An aspartate on a helix of the target, the co-chaperone DjlA N-terminal domain-containing protein from a Marinimicrobia bacterium, sits at the heart of this binding site. Around it lies a mostly helical surface where acidic side chains mix with hydrophobic ones. The binder is a 120-residue nanobody.

Target sequence: MNNKTDSNQTQLAAACILLSVADADEILEDQELITIGEILQEFFSIDESSVKSLMQHAQEEWKNSTGLFQFGTQLNQYFSHDDKLDFISCVFEVAYADGKLHYLEHHAVKKIANILHLEKNELISAKAEIENYLD

Starting nanobody: EVQLVESGGGLVQPGGSLRLSCAASGFTFSKYSMSWVRQAPGKGLEWIGRITRFDRKYYNPSLKSLVTISRDNSKNTLYLQMNSLRAEDTATYYCATHKGMGPSGPMAYWGQGTTVTVSS

Structure prediction before any mutation:
Amino acid sequence: MNNKTDSNQTQLAAACILLSVADADEILEDQELITIGEILQEFFSIDESSVKSLMQHAQEEWKNSTGLFQFGTQLNQYFSHDDKLDFISCVFEVAYADGKLHYLEHHAVKKIANILHLEKNELISAKAEIENYLD
Amino acid sequence: EVQLVESGGGLVQPGGSLRLSCAASGFTFSKYSMSWVRQAPGKGLEWIGRITRFDRKYYNPSLKSLVTISRDNSKNTLYLQMNSLRAEDTATYYCATHKGMGPSGPMAYWGQGTTVTVSS
């Protein structure tokens, strides 16, 4: 079981990264927040009250953030490569929230993939997988 | 109530093939990662592989060439295709759902298992 402080920081970093994608066009809708919460709840196996608290903290942290690098550093330290592959699929799920991938969201996904040290073919594969899932 | 029910086990000859099924109910199957695990008589649990809700597949490296995991979300069913079976593949095979897919995603719910016996 992960250390509570490290687990909290990792969850926060993941949440901020997902928020950054949803906020890429500067319109952050309630449905996107619900979707991000559901992703985090499933991804980290945390209960509804914990994810509500996490989302509140993540929105404040993202509002005050100057970039994604610190969040990526946290994930790189604690995620395995397979965890990163699972996570980038979640990032794509957020980016496709309205059924298609807009330019700003795609650019954000590419930046996140680079920070996480994912290969180009892995990103292409994850995009294809999410498109099949949504179809 | 979450339920996972494995089927398709039985006696098979060495070199044969078998497809196991896992029928899921009591949860939204399409939103969860699923795993296959086996336990040979007198041995510990051996993880076979995992399939994510996005259909990405991860396999135990020692079994990767022998097995294929798939899912059919319209039937709430997980599958394990096994080929070129050997006596050492004799085991009880379990499906399990993961509560999460991240670095701490434990298998939360398990089926009762289906027994595969590989024997001439």

All structures and binding outcomes here are computational estimates, and none has been measured. Numbering runs sequentially along each chain and follows no antibody scheme.

That aspartate is target D86. In the starting design, the binder's R50 forms a salt bridge with it, Y58 hydrogen-bonds to it, and M101 rests against it. Elsewhere in CDR2, R53 pairs with target E42 and E93, R56 pairs with target E129, and F54 lies against target S89, E93, I130 and Y133. CDR3 covers target F43.

## Round 1: K99P

K99P, in CDR3, is predicted to be deleterious. The lysine only grazes target E42 and S45, yet the proline variant cannot be placed reliably on the target. Such light contacts explain little, though a lost positive charge or an altered loop shape may contribute. The starting design remains the running best.

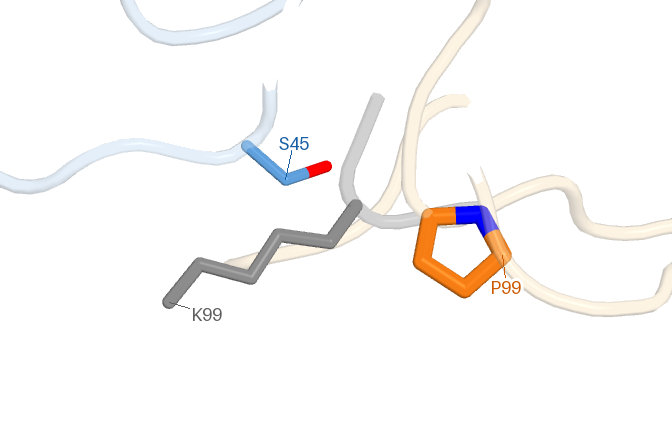
K99P near target S45, with the old side chain in gray, the new one in orange and the target in blue. Dashes in these pictures mark polar contacts in a single prediction; a bond that most other predictions lack is treated as absent in the text.

## Round 2: K31R+Y32T

The CDR1 pair K31R+Y32T gives a predicted gain and becomes the running best. Where K31 hardly reaches target E42, R31 lies against it, forms a salt bridge with it and hydrogen-bonds to target Y133. Position 32 makes no lasting contact before or after, while binder S104 picks up a hydrogen bond to target D83. Arginine's broad guanidinium group can serve several partners at once, but this round alone cannot divide the credit between the mutations.

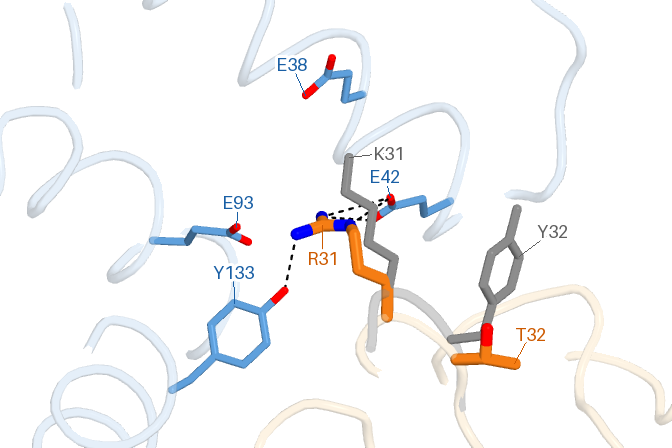
K31R+Y32T with target E38, E42, E93 and Y133.

## Round 3: F54S

F54S, in CDR2, is expected to reduce affinity and is dropped. The phenyl ring covers target S89, I130 and Y133, whereas serine merely brushes E129. A new salt bridge from binder R50 to target D82 apparently cannot make up for the lost hydrophobic packing.

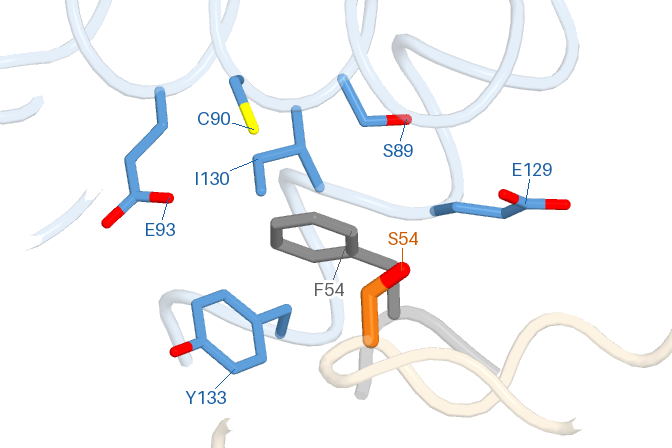
F54S with target S89, E129, I130 and Y133 among its neighbours.

## Round 4: R31N

A large predicted loss follows R31N, so R31 stays. The arginine engages target E42 and Y133, while the asparagine variant has no dependable binding geometry. Asparagine is neutral, which rules out the salt bridge, and is probably too short to span both partners.

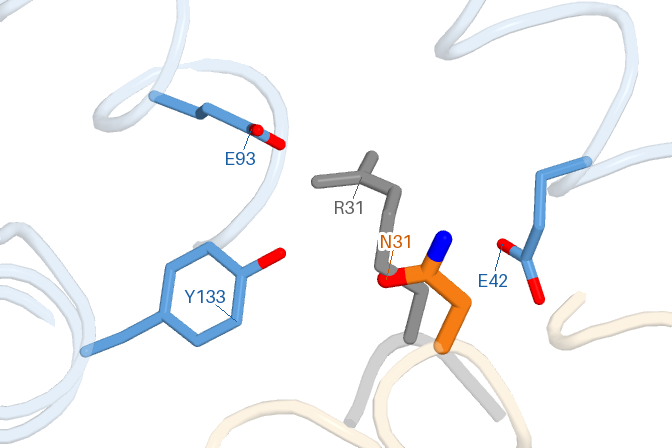
R31N beside target E42, E93 and Y133.

## Round 5: R50Y

R50Y, in CDR2, brings a predicted loss and is not kept. It removes the salt bridge to target D86, and the resulting complex is too uncertain to show what tyrosine does instead. With these neighbours, the ring seemingly fails to repay what the arginine provides.

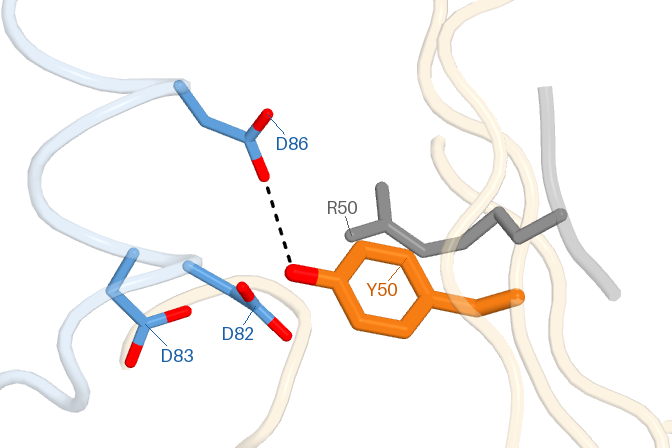
R50Y near target D82, D83 and D86.

## Round 6: S30Y+R50Y

S30Y+R50Y is predicted to be strongly deleterious, leaving the running best unchanged. The salt bridge to target D86 goes again, and no trustworthy pose emerges. Since the loss exceeds that of R50Y alone, S30Y probably adds a cost. The contacts do not say why, as S30 in CDR1 has no stable target partner.

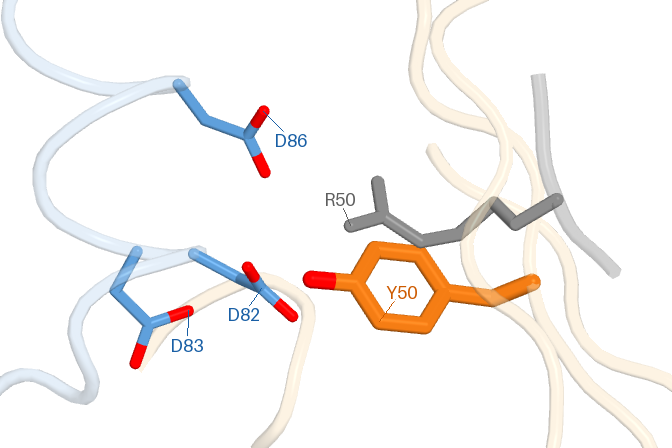
The R50Y mutation of this pair, with target D82, D83 and D86.

## Round 7: R31W+F54S

R31W+F54S is expected to reduce affinity sharply and is discarded. It takes away both the charge that pairs with target E42 and the ring that covers target I130 and Y133, and the variant's placement is unresolved. F54S alone costs less, which suggests that tryptophan's bulk is a poor substitute for arginine's chemistry.

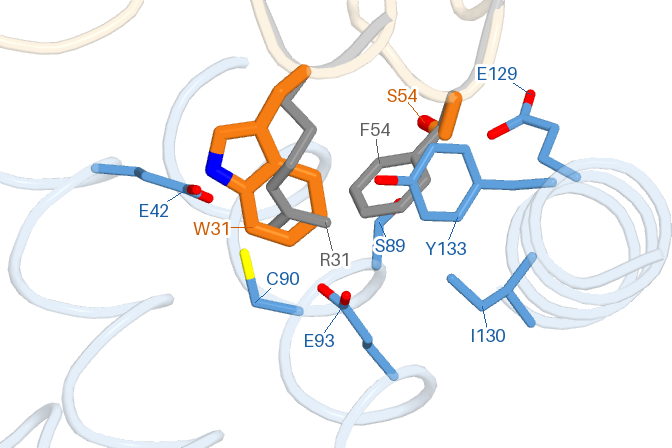
R31W+F54S laid onto the earlier design's pose, with target residues including E42, I130 and Y133.

## Round 8: K99D

K99D produces a predicted loss, and lysine is retained. In the running best, the backbone of K99 hydrogen-bonds to target S45; with aspartate, the binder finds no convincing position. A backbone bond does not itself require lysine, so the cause may be loop shape or charge. Both proline and aspartate remove a positive charge near an acidic surface.

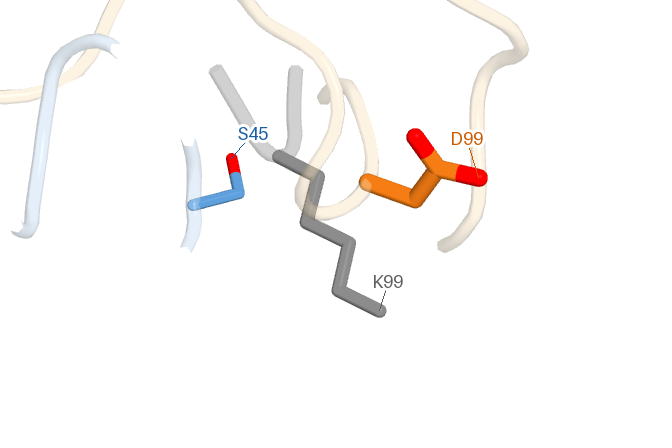
K99D overlaid on the earlier design's pose, next to target S45.

## Round 9: R53S+R56K

The CDR2 pair R53S+R56K is rejected with a large predicted loss. R53 forms salt bridges with target E42 and E93 and a hydrogen bond with Y133. R56 pairs with target E129, lies along it and L85, and hydrogen-bonds to S89 and the L85 backbone. The variant yields no reliable complex. Serine gives up charge and reach, while lysine keeps the charge with fewer hydrogen-bond donors, so either mutation or both could be responsible.

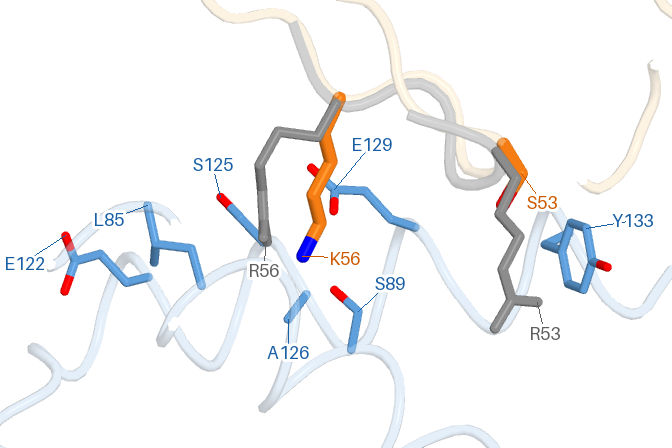
R53S+R56K placed on the earlier design's pose, with target residues including L85, S89, E129 and Y133.

## Round 10: R31K

The reversion R31K is predicted to be deleterious, so arginine remains. Lysine makes only glancing contact with target E42, losing the salt bridge and the hydrogen bond to Y133, although binder F54 gains contact with target C90. Because T32 is still present, this comparison isolates position 31 and implies that positive charge alone is not enough there.

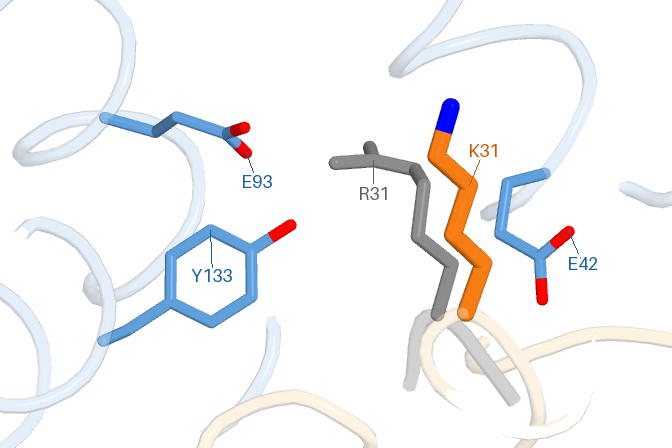
R31K with target E42, E93 and Y133.

## Round 11: R31H

R31H is expected to reduce affinity and is set aside. Arginine's links to target E42 and Y133 give way to an uncertain pose. Histidine is shorter and mostly uncharged, consistent with a position that favors reach, charge and hydrogen bonding together.

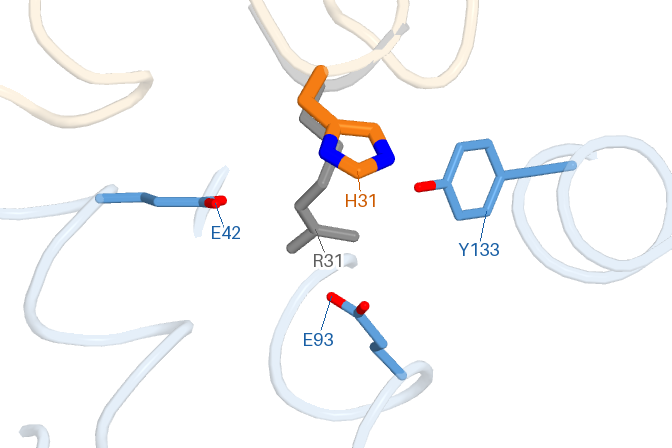
R31H alongside target E42, E93 and Y133.

## Round 12: T52N

T52N, in CDR2, is predicted to be beneficial and joins the running best. Threonine scarcely meets target D86, whereas asparagine hydrogen-bonds to it, plausibly because its amide carries a donor farther from the backbone. Nearby, binder F54 gains contact with target C90, R56 bonds to target S125, and Y58 bonds to the D86 backbone. The bond from binder S104 to target D83 is lost.

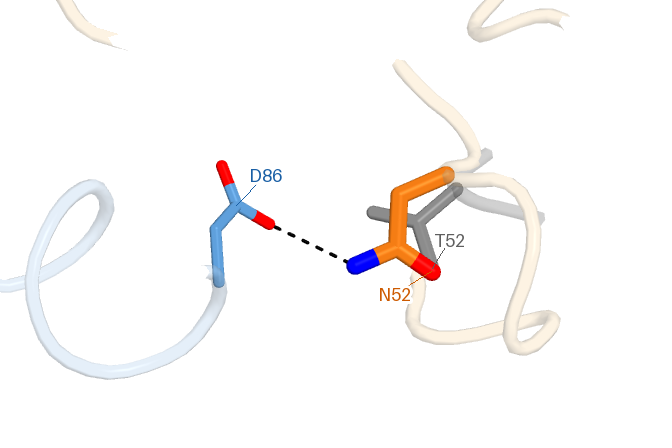
T52N next to target D86.

## Round 13: R50Y

R50Y, now made alongside N52, is expected to enhance affinity and is carried forward. Tyrosine replaces the salt bridge to target D86 with a hydrogen bond and close packing. Binder N52 also settles against D86, and the G102 backbone bonds to it. In CDR3, G102 and P103 let go of target F43, and P103 gains contact with target D82.

This mutation is a predicted loss in round 5, and the only difference in sequence is T52N. Perhaps, once asparagine helps satisfy the carboxylate, enclosing it is worth more than pairing its charge. A mutation's value can depend on its neighbours.

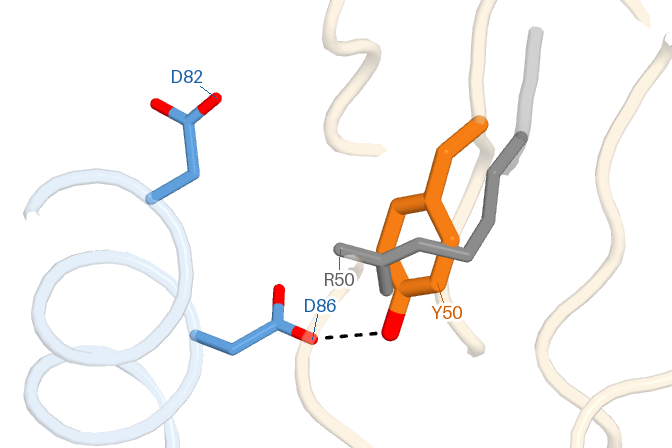
R50Y with target D82 and D86.

## Round 14: S104N+M107L

In CDR3, S104N+M107L causes a large predicted loss and is not adopted. S104 hydrogen-bonds to target S80 and, through side chain and backbone, to D83; asparagine keeps only the S80 bond. Packing of binder Y50 against target D86 and of P103 against D83 also disappears, despite new contacts from R56 and Y58. The larger amide may fit poorly here. Position 107 has no persistent target contact in either form, but an indirect effect of M107L cannot be excluded.

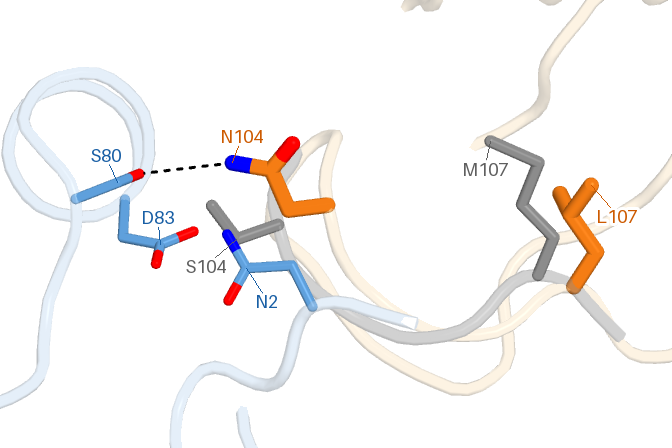
S104N+M107L with target N2, S80 and D83.

## Round 15: P103S

P103S is expected to reduce affinity greatly, and the running best stands. Proline nestles against target D82 and D83, while serine offers only a backbone hydrogen bond to D83. Neighbouring binder S104 loses its bond to target S80 and its backbone bond to D83. Proline's rigid ring likely provides packing while holding the loop in shape.

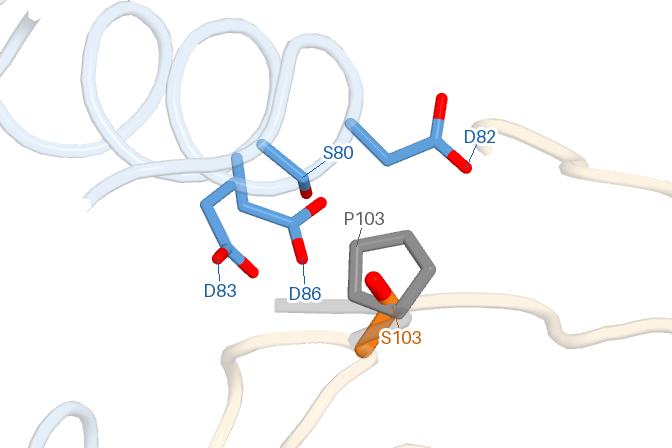
P103S among target S80, D82, D83 and D86.

## What this target wants

The overall best design comes from round 13. It carries K31R+Y32T+R50Y+T52N and shows a large predicted gain over the start, with a confidently modelled interface.

Final nanobody: EVQLVESGGGLVQPGGSLRLSCAASGFTFSRTSMSWVRQAPGKGLEWIGYINRFDRKYYNPSLKSLVTISRDNSKNTLYLQMNSLRAEDTATYYCATHKGMGPSGPMAYWGQGTTVTVSS

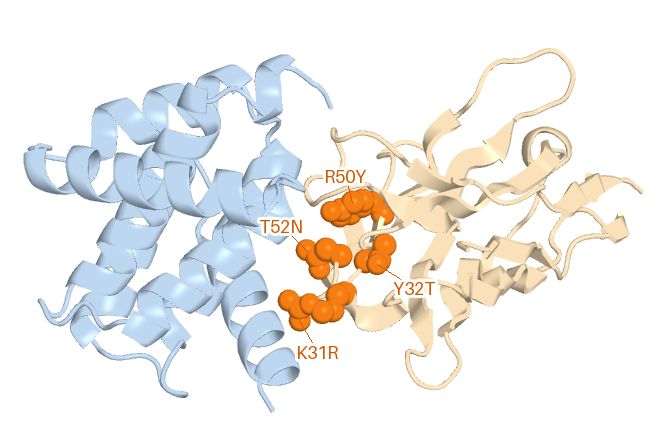
The final complex, with the target in pale blue, the binder in pale orange and side chains that differ from the start as orange spheres.

The predictions favor a binder that surrounds target D86 with neutral hydrogen-bond donors and close packing, supplied by Y50, N52, Y58, M101 and the G102 backbone. Tyrosine at 50 is favored only in the background containing N52. For the target's glutamates they favor arginine: R31 for E42, R53 for E42 and E93, and R56 for E129. The evidence is firmest at 31, since 53 and 56 are only changed together.

They also favor an aromatic ring at binder position 54, over target I130 and Y133, and a compact P103 and S104 against target S80, D82 and D83. The changes to avoid are serine at 54 or 103, proline or aspartate at 99, the pairs R53S+R56K and S104N+M107L, and any of the tested replacements for R31, even lysine.